Editing an antibody Fv against the sulfurtransferase subunit TusC

The target is TusC, a sulfurtransferase complex subunit from Pseudomonadota: MQRKKILFVFRRAPFDGNRPSELLDAAMMAAAFGQEVELAFLDDGVFLFSADPQTMKGQFDELGDSDIDHIWVERDSLVERRLTLPAGPLPLDLLDRSELTRIIAGADAVVSG

The starting binder is an antibody Fv with two chains, VH and VL: VH: QVQLKESGPGLVAPSQSLSITCTVSGFSLAKYAFNWVRQPPGKGLEWLGMIWSAGSTTYNSALKSRLSISKDNSKSQVFLKMNSLHTDDTARYYCARWGNSNTEYWGQGTTLTVSS VL: DIQMTQSPASLSASVGETVTITCRASGNIGWALAWYQQKQGKSPQLLVYYADDLGDGVPSRFSGSGSGTQYSLKINSLQPEDFGSYYCQHQDYLSSTFGGGTKLEIK

Backbone model:
Amino acid sequence: MQRKKILFVFRRAPFDGNRPSELLDAAMMAAAFGQEVELAFLDDGVFLFSADPQTMKGQFDELGDSDIDHIWVERDSLVERRLTLPAGPLPLDLLDRSELTRIIAGADAVVSG
Amino acid sequence: QVQLKESGPGLVAPSQSLSITCTVSGFSLAKYAFNWVRQPPGKGLEWLGMIWSAGSTTYNSALKSRLSISKDNSKSQVFLKMNSLHTDDTARYYCARWGNSNTEYWGQGTTLTVSS
Amino acid sequence: DIQMTQSPASLSASVGETVTITCRASGNIGWALAWYQQKQGKSPQLLVYYADDLGDGVPSRFSGSGSGTQYSLKINSLQPEDFGSYYCQHQDYLSSTFGGGTKLEIK
Repeated sequence: MQRKKILFVFRRAPFDGNRPSELLDAAMMAAAFGQEVELAFLDDGVFLFSADPQTMKGQFDELGDSDIDHIWVERDSLVERRLTLPAGPLPLDLLDRSELTRIIAGADAVVSG
Repeated sequence: QVQLKESGPGLVAPSQSLSITCTVSGFSLAKYAFNWVRQPPGKGLEWLGMIWSAGSTTYNSALKSRLSISKDNSKSQVFLKMNSLHTDDTARYYCARWGNSNTEYWGQGTTLTVSS
Repeated sequence: DIQMTQSPASLSASVGETVTITCRASGNIGWALAWYQQKQGKSPQLLVYYADDLGDGVPSRFSGSGSGTQYSLKINSLQPEDFGSYYCQHQDYLSSTFGGGTKLEIK
């Protein structure tokens, strides 16, 4: 049985306070059950990175503890919102619009909320 | 056995261009981001730029006009190019893998001397 | 661009002592701060990321703390292998800056 590559696309913030959104919960559950899960953040989805420092660290620790294979963040969405994004070993990449299009085209399934 | 190894010309004249290659083994280059960092003799670390797994690049703003980072996934190589060299560009140049773990890997570095 | 001011520039200490190194950022960088150790003639090695998370295999005598603009690396019960240089780094996905470094020498 081949693992399916599922891309969860976040155009809205992935947390409500410290609580994961329904979509983010689904992504983390799919990864926990062995699916190949990737996340993409664009538009207002990048507001994950606007939380206060204590909240943001908790959210990053939760993502790091998940079996998420990769996290994609669109550069223009960050720049337009004047957001910074802490660097570290989280499997996260910054990509341009054209690169995001290719990532979406390569996924076996795309889920958005 | 993740390994990164930088290779470059060693000695270059001022105003010329530099090309340094980081060759990786033990992992798929396509899955990770890479930093370039340099260290002048007896001085601290200076970040040069980064290439993301998908190929986008980000550069040190002070050096951006002279830097180019690229990669070739099929050859497992990341490239640093720097134009218009000054003697102040004399340094040890490192590549470092950055990615989906709390472990970071650095090459041993390669020394560039810029001298007429 | 964010500037990182690291202090002290050098520090002498004895084995068994506790030392603290600090970094100040020119603007709010949140948790986008890492600490590195570099021994003479070697490549840097990650100690701390996200301000206070230890890298794999890093001894628990190392700890990071801070937020906003003020950050610290603490080394409890200093060991002979801890002597060398230490760097803080602000790194987000758009830019990066190292602190000036701290040379930790045996007294």

Residues are numbered sequentially along each chain, not by an antibody convention. Binder residues carry the label VH or VL, and unlabelled residues belong to the target. All structures and binding outcomes here are computed predictions, not measurements.

The site centres on a target loop running from Leu83 to Pro91 and the strand that follows it, Leu92 to Leu95. Nearby lie His70 and Trp72, also in a strand, and a helical surface bearing Pro53, Met56, Lys57 and Phe60. At the start, the binder's CDR-H2 meets the strand at Asp93, CDR-L3 lies along the loop, and CDR-L1 and CDR-L2 reach the helical surface. Each design is made from, and compared with, the best so far, called the working design.

Design 1 puts histidine in place of VH Ser56 and leucine in place of VH Trp98. The serine grazes Arg75, Leu94, Leu95, Asp96 and Glu99, and the tryptophan rests on Ala87. Introduced into the working design, the edits produce a large loss in predicted binding. No reliable complex emerges, so crowding by histidine cannot be told apart from the loss of the tryptophan ring.

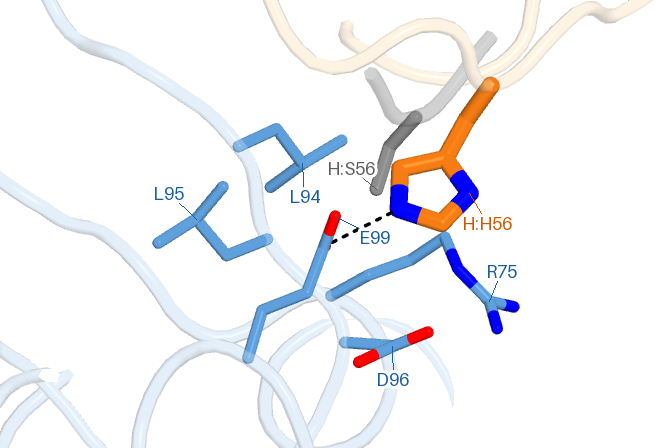
Histidine in place of VH Ser56 near Arg75, Leu94 and Asp96, with the old side chain gray, the new one orange and target residues blue. The close-ups each come from a single predicted structure, whose polar contacts are dashed; a bond that most other predictions lack is treated as absent in the text.

Design 2 puts glycine in place of both VH Ser101, which brushes Pro89, and VL Tyr93, which pairs its backbone with that of Leu85 and lies against Leu85, Pro86, Leu92 and Leu94. The binder is predicted to underperform the working design by a wide margin. Its position on the target is uncertain. Removing a ring from a hydrophobic patch is a plausible cause, though either glycine could also loosen its loop.

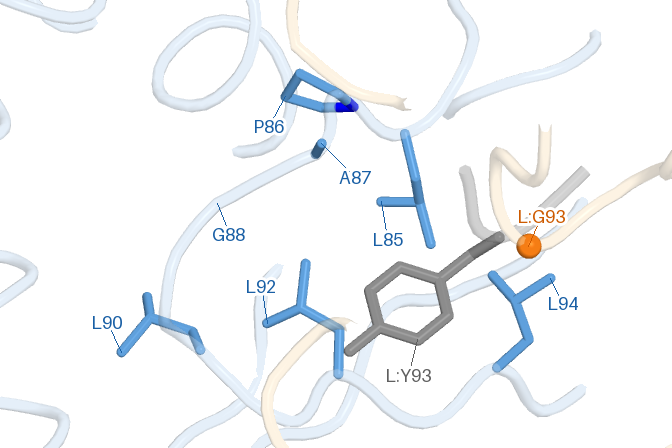
Glycine in place of VL Tyr93, beside Leu85, Pro86, Leu92 and Leu94.

Design 3 puts valine in place of VH Phe34, which has no lasting target contact, and glutamine in place of VH Trp52, which lies against Asp93 and Leu94. For predicted binding the pair is beneficial, and this becomes the working design. The glutamine stays against Asp93 and hydrogen bonds to the Leu94 backbone, suggesting that an amide suits this strand. VL Trp31 gains Met56 and VL Tyr93 bonds to the Gly88 backbone, while CDR-H3 gives up contacts with Ala87 and Pro91. The valine stays off the target but may contribute indirectly.

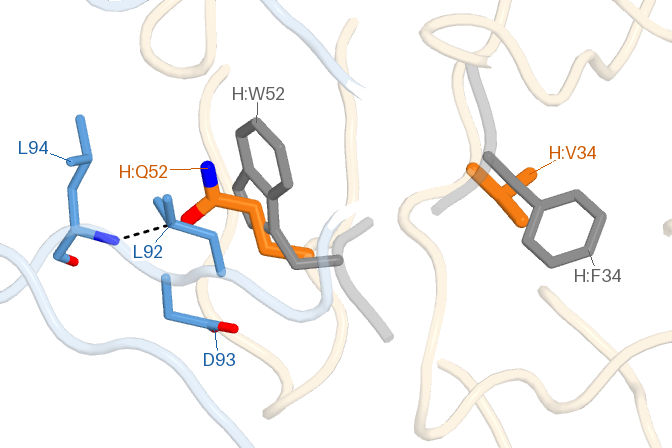
Glutamine in place of VH Trp52 and valine in place of VH Phe34, with Leu92, Asp93 and Leu94 and the old binder laid onto the new pose.

Design 4 puts isoleucine in place of VH Ser53 and leucine in place of VL Trp31. The serine hydrogen bonds to Asp93 through both backbone and side chain; the tryptophan covers target Pro53, Met56, Lys57, Phe60 and Pro86. The edits produce no net change in predicted binding and are not kept. Isoleucine trades the side-chain bond for packing against His70 and Pro91, while leucine reaches only target Pro53 and Lys57. A gain at one position may offset a loss at the other.

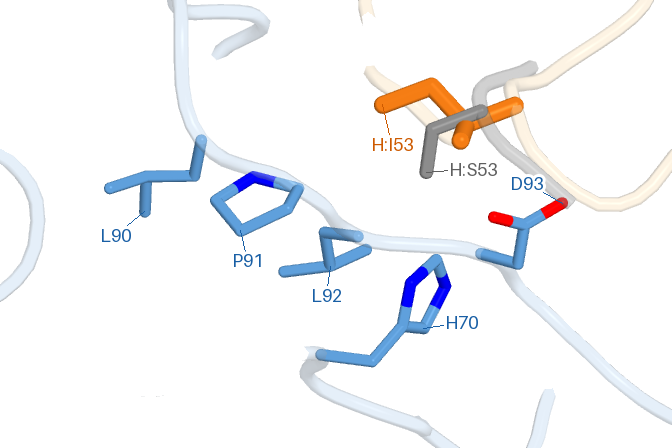
Isoleucine in place of VH Ser53, near His70, Pro91 and Asp93.

Design 5 puts tryptophan in place of VH Ser101, which skims Pro89, and leucine in place of VL Asp92, which lightly touches Thr84 through Ala87. The binder is predicted to fall far short of the working design. There is no dependable pose to explain why, although the tryptophan may be too bulky for its position.

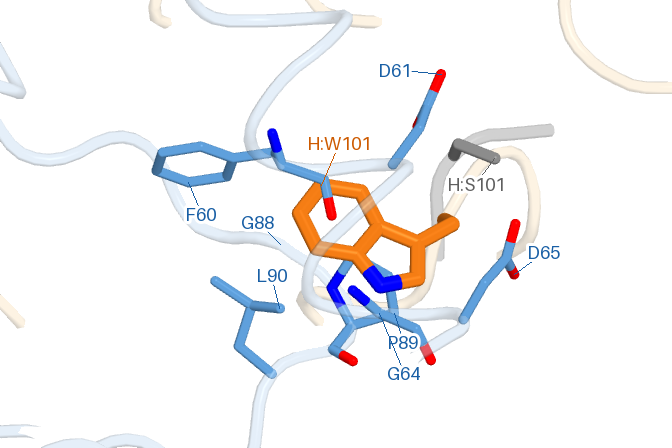
Tryptophan in place of VH Ser101, laid onto the earlier design's pose near Phe60, Asp61 and Pro89.

Design 6 puts proline in place of VH Ser53, the hydrogen-bond partner of Asp93, and alanine in place of VL Gly55, which has no persistent contact. The edits are beneficial for modelled binding, and both are carried forward. Proline, lacking a hydroxyl and a backbone NH, gives up the bonds to Asp93 and settles against His70 and Pro91. Its ring may also hold CDR-H2 in a shape that fits the strand. The alanine gains no contact, but an indirect effect cannot be excluded.

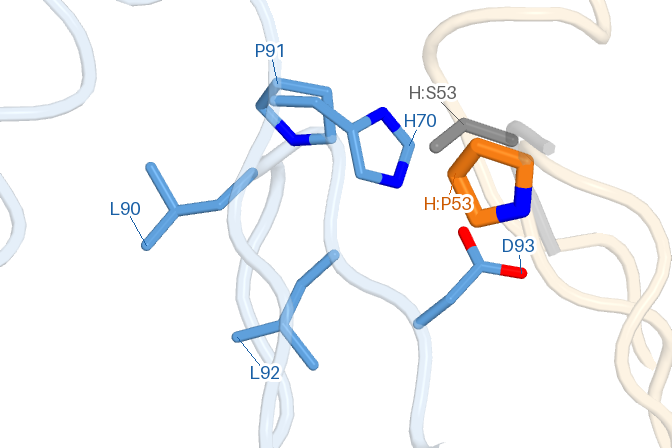
Proline in place of VH Ser53, near His70, Pro91 and Asp93.

Design 7 puts arginine in place of VL Tyr93. The tyrosine now packs along Leu85 through Gly88, Leu92 and Leu94, and hydrogen bonds to the backbone of Gly88 and Leu90. The edit produces a large loss in predicted binding. Arginine keeps the hydrogen bonds but leaves Pro86 and Ala87, and VH Gly55 and VH Ser56 lose their bonds to Asp93. A charge among leucines is probably costly, even when its hydrogen bonds find partners.

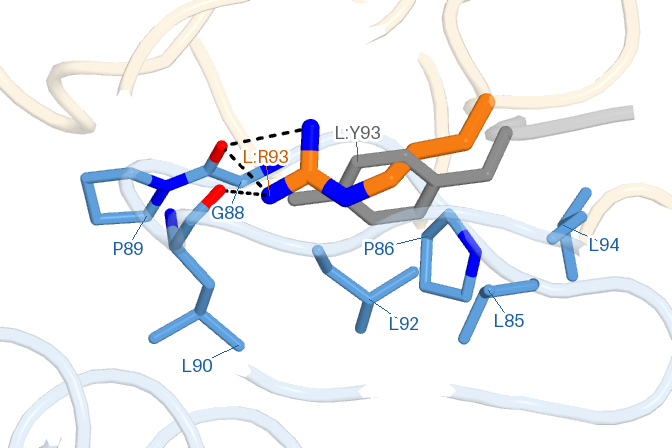
Arginine in place of VL Tyr93, among Leu85, Gly88, Leu90, Leu92 and Leu94.

Design 8 puts arginine in place of VH Pro53, which rests against His70 and Pro91. The binder is predicted to underperform the working design. Arginine keeps both contacts and restores a backbone bond to Asp93, yet VH Gly55 and VH Ser56 lose theirs. This suggests that proline's value lies in how it arranges its neighbours.

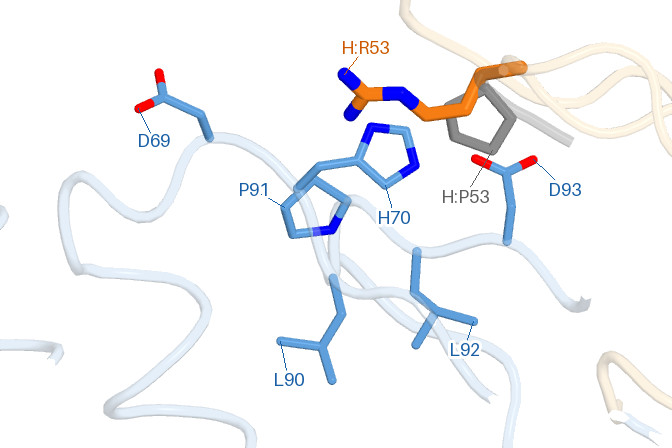
Arginine in place of VH Pro53, near Asp69, His70, Pro91 and Asp93.

Design 9 puts asparagine in place of VL Tyr93, whose ring spans the target loop and strand. For predicted binding, the edit is harmful. Asparagine bonds to the Leu85 backbone and still touches Leu85 and Leu94, but appears too short to reach Gly88, Leu90 or Leu92. Bonds from CDR-H2 to Asp93 are again lost.

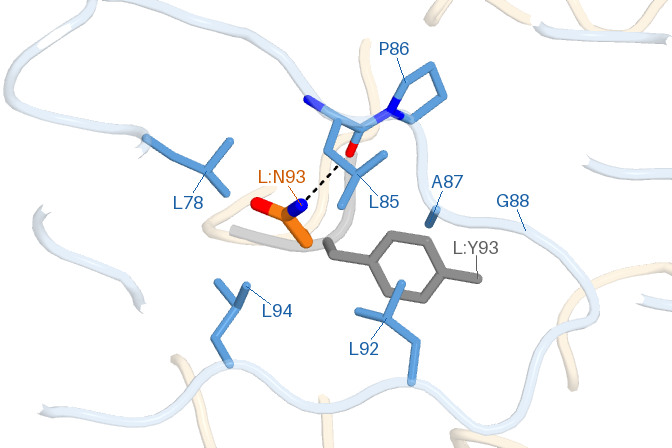
Asparagine in place of VL Tyr93, near Leu85, Gly88, Leu92 and Leu94.

Design 10 puts valine in place of VL Tyr50, which lies against Lys57. Introduced into the working design, it produces a large loss in computed binding. Valine touches target Pro53 instead, and VH Gly55 and VH Ser56 lose backbone bonds to Asp93. An aromatic face probably supports the long lysine side chain in a way that a short, branched residue cannot.

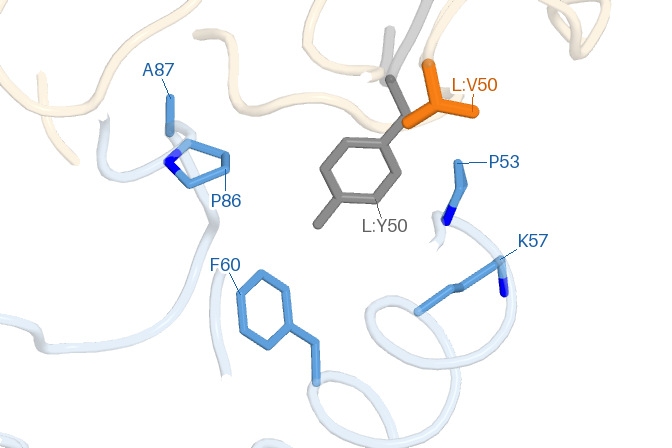
Valine in place of VL Tyr50, near target Pro53, Lys57 and Phe60.

Design 11 puts tryptophan in place of VH Tyr32, which rests on Pro89, and leucine in place of VH Gly99, which just reaches Gly88. The binder is expected to underperform the working design. Both new side chains meet Pro91 and the leucine also covers Pro89, while VL Asn28 loses a backbone bond to Thr84. The added bulk may shift the binder's seat on the loop.

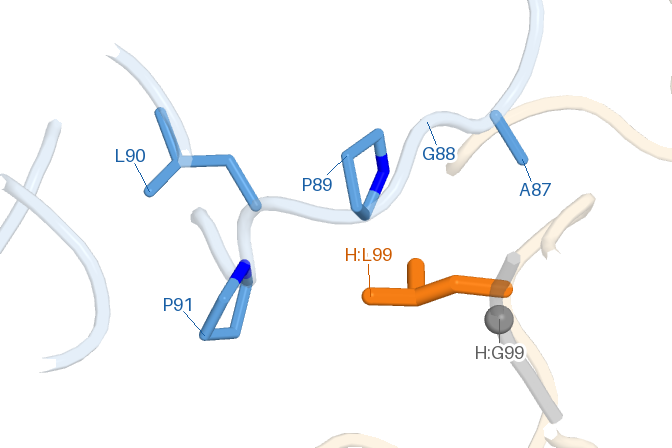
Leucine in place of VH Gly99, beside Gly88, Pro89 and Pro91.

Design 12 puts leucine in place of VH Gln52, which touches Asp93 and bonds to the Leu94 backbone, and serine in place of VH Pro53, which contacts His70 and Pro91. For predicted binding, the pair is very harmful. Serine recovers its bonds to Asp93, but leucine cannot make the bond to Leu94, and VH Gly55 and VH Ser56 lose backbone bonds to Asp93. Both the missing amide and a more flexible loop may contribute.

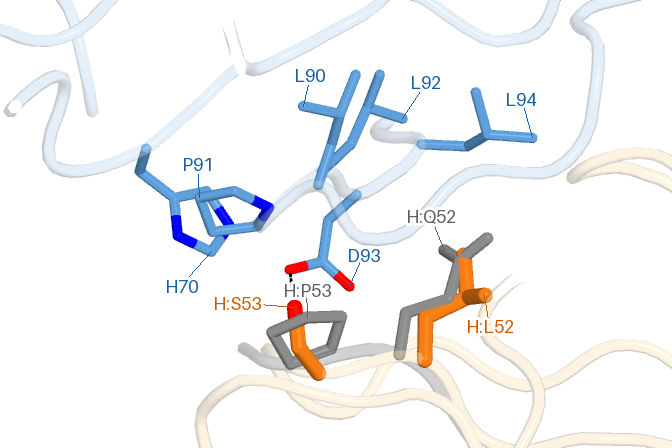
Serine in place of VH Pro53 and leucine in place of VH Gln52, near His70, Pro91, Asp93 and Leu94.

Design 13 puts lysine in place of VH Pro53, set against His70 and Pro91, and valine in place of VL Ala32, set against Pro86. The edits produce a large loss in predicted binding. The binder cannot be placed with confidence, so the cause could be the lost proline, crowding at Pro86, or both.

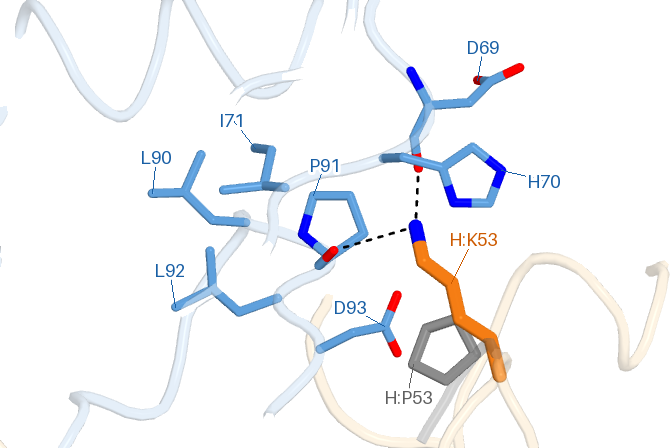
Lysine in place of VH Pro53, near Asp69, His70, Pro91 and Asp93.

Design 14 puts threonine in place of VH Ala54, which sits against Trp72 and Asp93 and bonds to the latter through its backbone. The binder is predicted to underperform the working design severely. No convincing complex forms in the model. Such an effect from one small addition suggests that this turn has no room for a branched side chain.

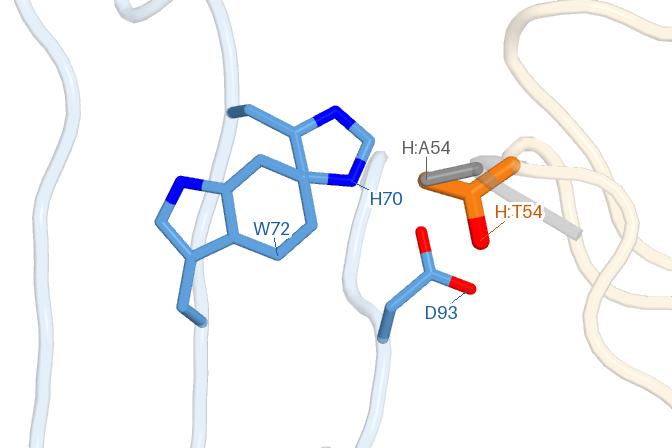
Threonine in place of VH Ala54, beside His70, Trp72 and Asp93.

Design 15 puts leucine in place of VL Ile29, which grazes Thr84, and alanine in place of VL Asp53, which forms a salt bridge with Lys57. For modelled binding, the edits are harmful. Leucine grazes Thr84 as before, but the salt bridge is gone and VL Trp31 also loses Lys57. The missing charge is the likelier cause, though it is not tested alone.

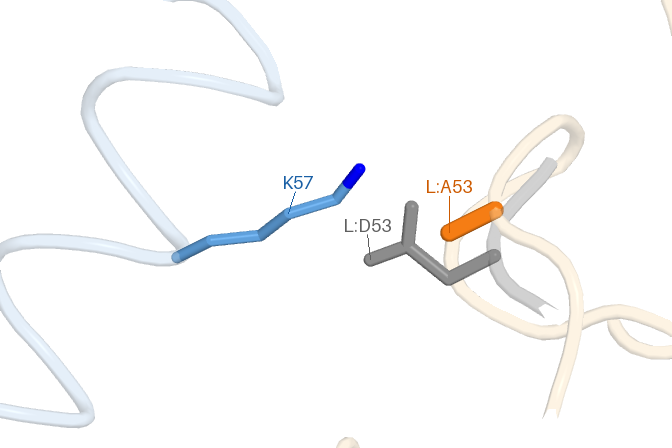
Alanine in place of VL Asp53, beside Lys57.

Design 16 puts arginine in place of VH Ala54, next to Trp72 and Asp93, and tryptophan in place of VL Tyr93, which lies along the target loop and against Leu92 and Leu94. The edits produce a large loss in predicted binding. No trustworthy pose remains, and either larger side chain may overfill its space.

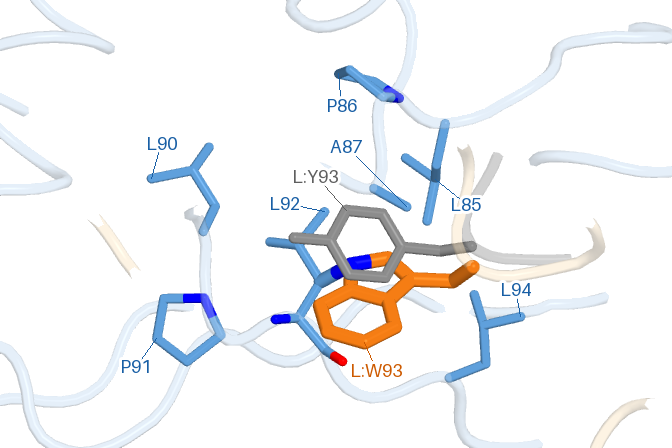
Tryptophan in place of VL Tyr93, among Leu85, Leu90, Leu92 and Leu94.

Design 17 puts phenylalanine in place of VL Tyr93, whose hydroxyl bonds to the backbone of Gly88 and Leu90. The binder is predicted to underperform the working design. Phenylalanine keeps the backbone pairing with Leu85 and most of the packing, but not those side-chain bonds. Since the two residues differ only by the hydroxyl, that group appears to contribute in its own right.

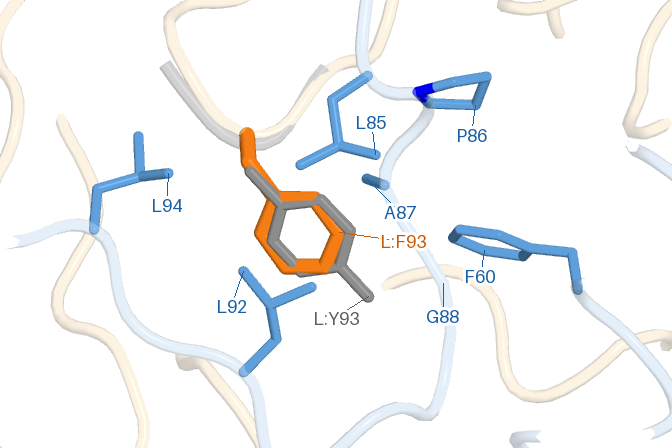
Phenylalanine in place of VL Tyr93, near Leu85, Gly88, Leu92 and Leu94.

Design 18 puts serine in place of VL Asp92, which now lies against Thr84 and Pro86. For predicted binding, the edit is beneficial, and it is kept. Serine only skims Thr84 through Ala87; VL Leu94 gains a contact with Leu78, and VL Asn28 loses its bond to Thr84. These contacts do not clearly explain the gain, but a small neutral residue may be easier than a carboxylate to shield from water beside an uncharged loop.

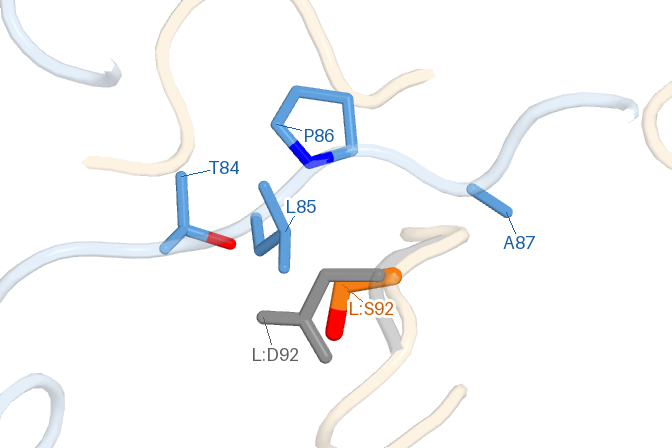
Serine in place of VL Asp92, beside Thr84, Leu85, Pro86 and Ala87.

Design 18 is the best overall, with a confidently modelled interface and far better predicted binding than the start. It carries VH Val34, VH Gln52, VH Pro53, VL Ala55 and VL Ser92: VH: QVQLKESGPGLVAPSQSLSITCTVSGFSLAKYAVNWVRQPPGKGLEWLGMIQPAGSTTYNSALKSRLSISKDNSKSQVFLKMNSLHTDDTARYYCARWGNSNTEYWGQGTTLTVSS VL: DIQMTQSPASLSASVGETVTITCRASGNIGWALAWYQQKQGKSPQLLVYYADDLADGVPSRFSGSGSGTQYSLKINSLQPEDFGSYYCQHQSYLSSTFGGGTKLEIK

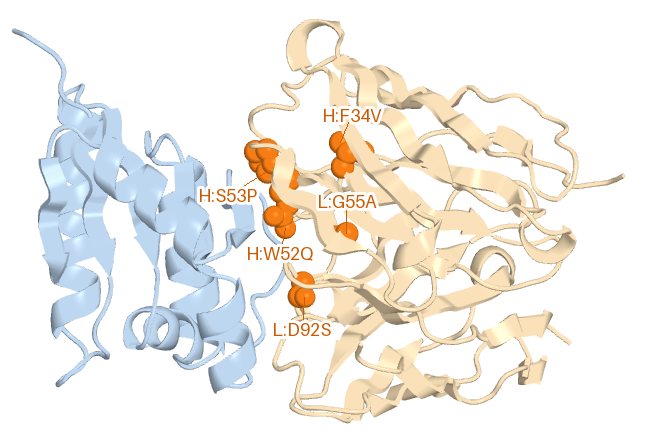
The whole final complex, with the target pale blue, the binder pale orange and the side chains that differ from the start as orange spheres.

The predictions favor a binder that holds the strand, the loop and the helical surface together. At the strand, they favor a compact CDR-H2: an amide at VH 52 for the Leu94 backbone, proline at VH 53 against Pro91, and alanine at VH 54 against Trp72, with VH Ala54, VH Gly55 and VH Ser56 directing backbone hydrogen bonds at Asp93. The glutamine and proline each arrive with a second edit, and only the proline has the support of a single-edit comparison.

At the loop, they favor tyrosine at VL 93, whose ring meets the leucines while its hydroxyl bonds to the target backbone, and a small neutral residue at VL 92. VL Gln91 and VL Tyr93 also pair backbone to backbone with Ala87 and Leu85. At the helical surface, they favor aromatic rings at VL 31 and VL 50 and carboxylates at VL 52 and VL 53, all gathered around Lys57.

The changes to avoid, on these predictions, are replacing VL Tyr93, even with phenylalanine, enlarging VH Ala54, giving up VH Pro53 and stripping Lys57 of its partners. Added bulk in CDR-H3 is also suspect, though it appears only in paired edits.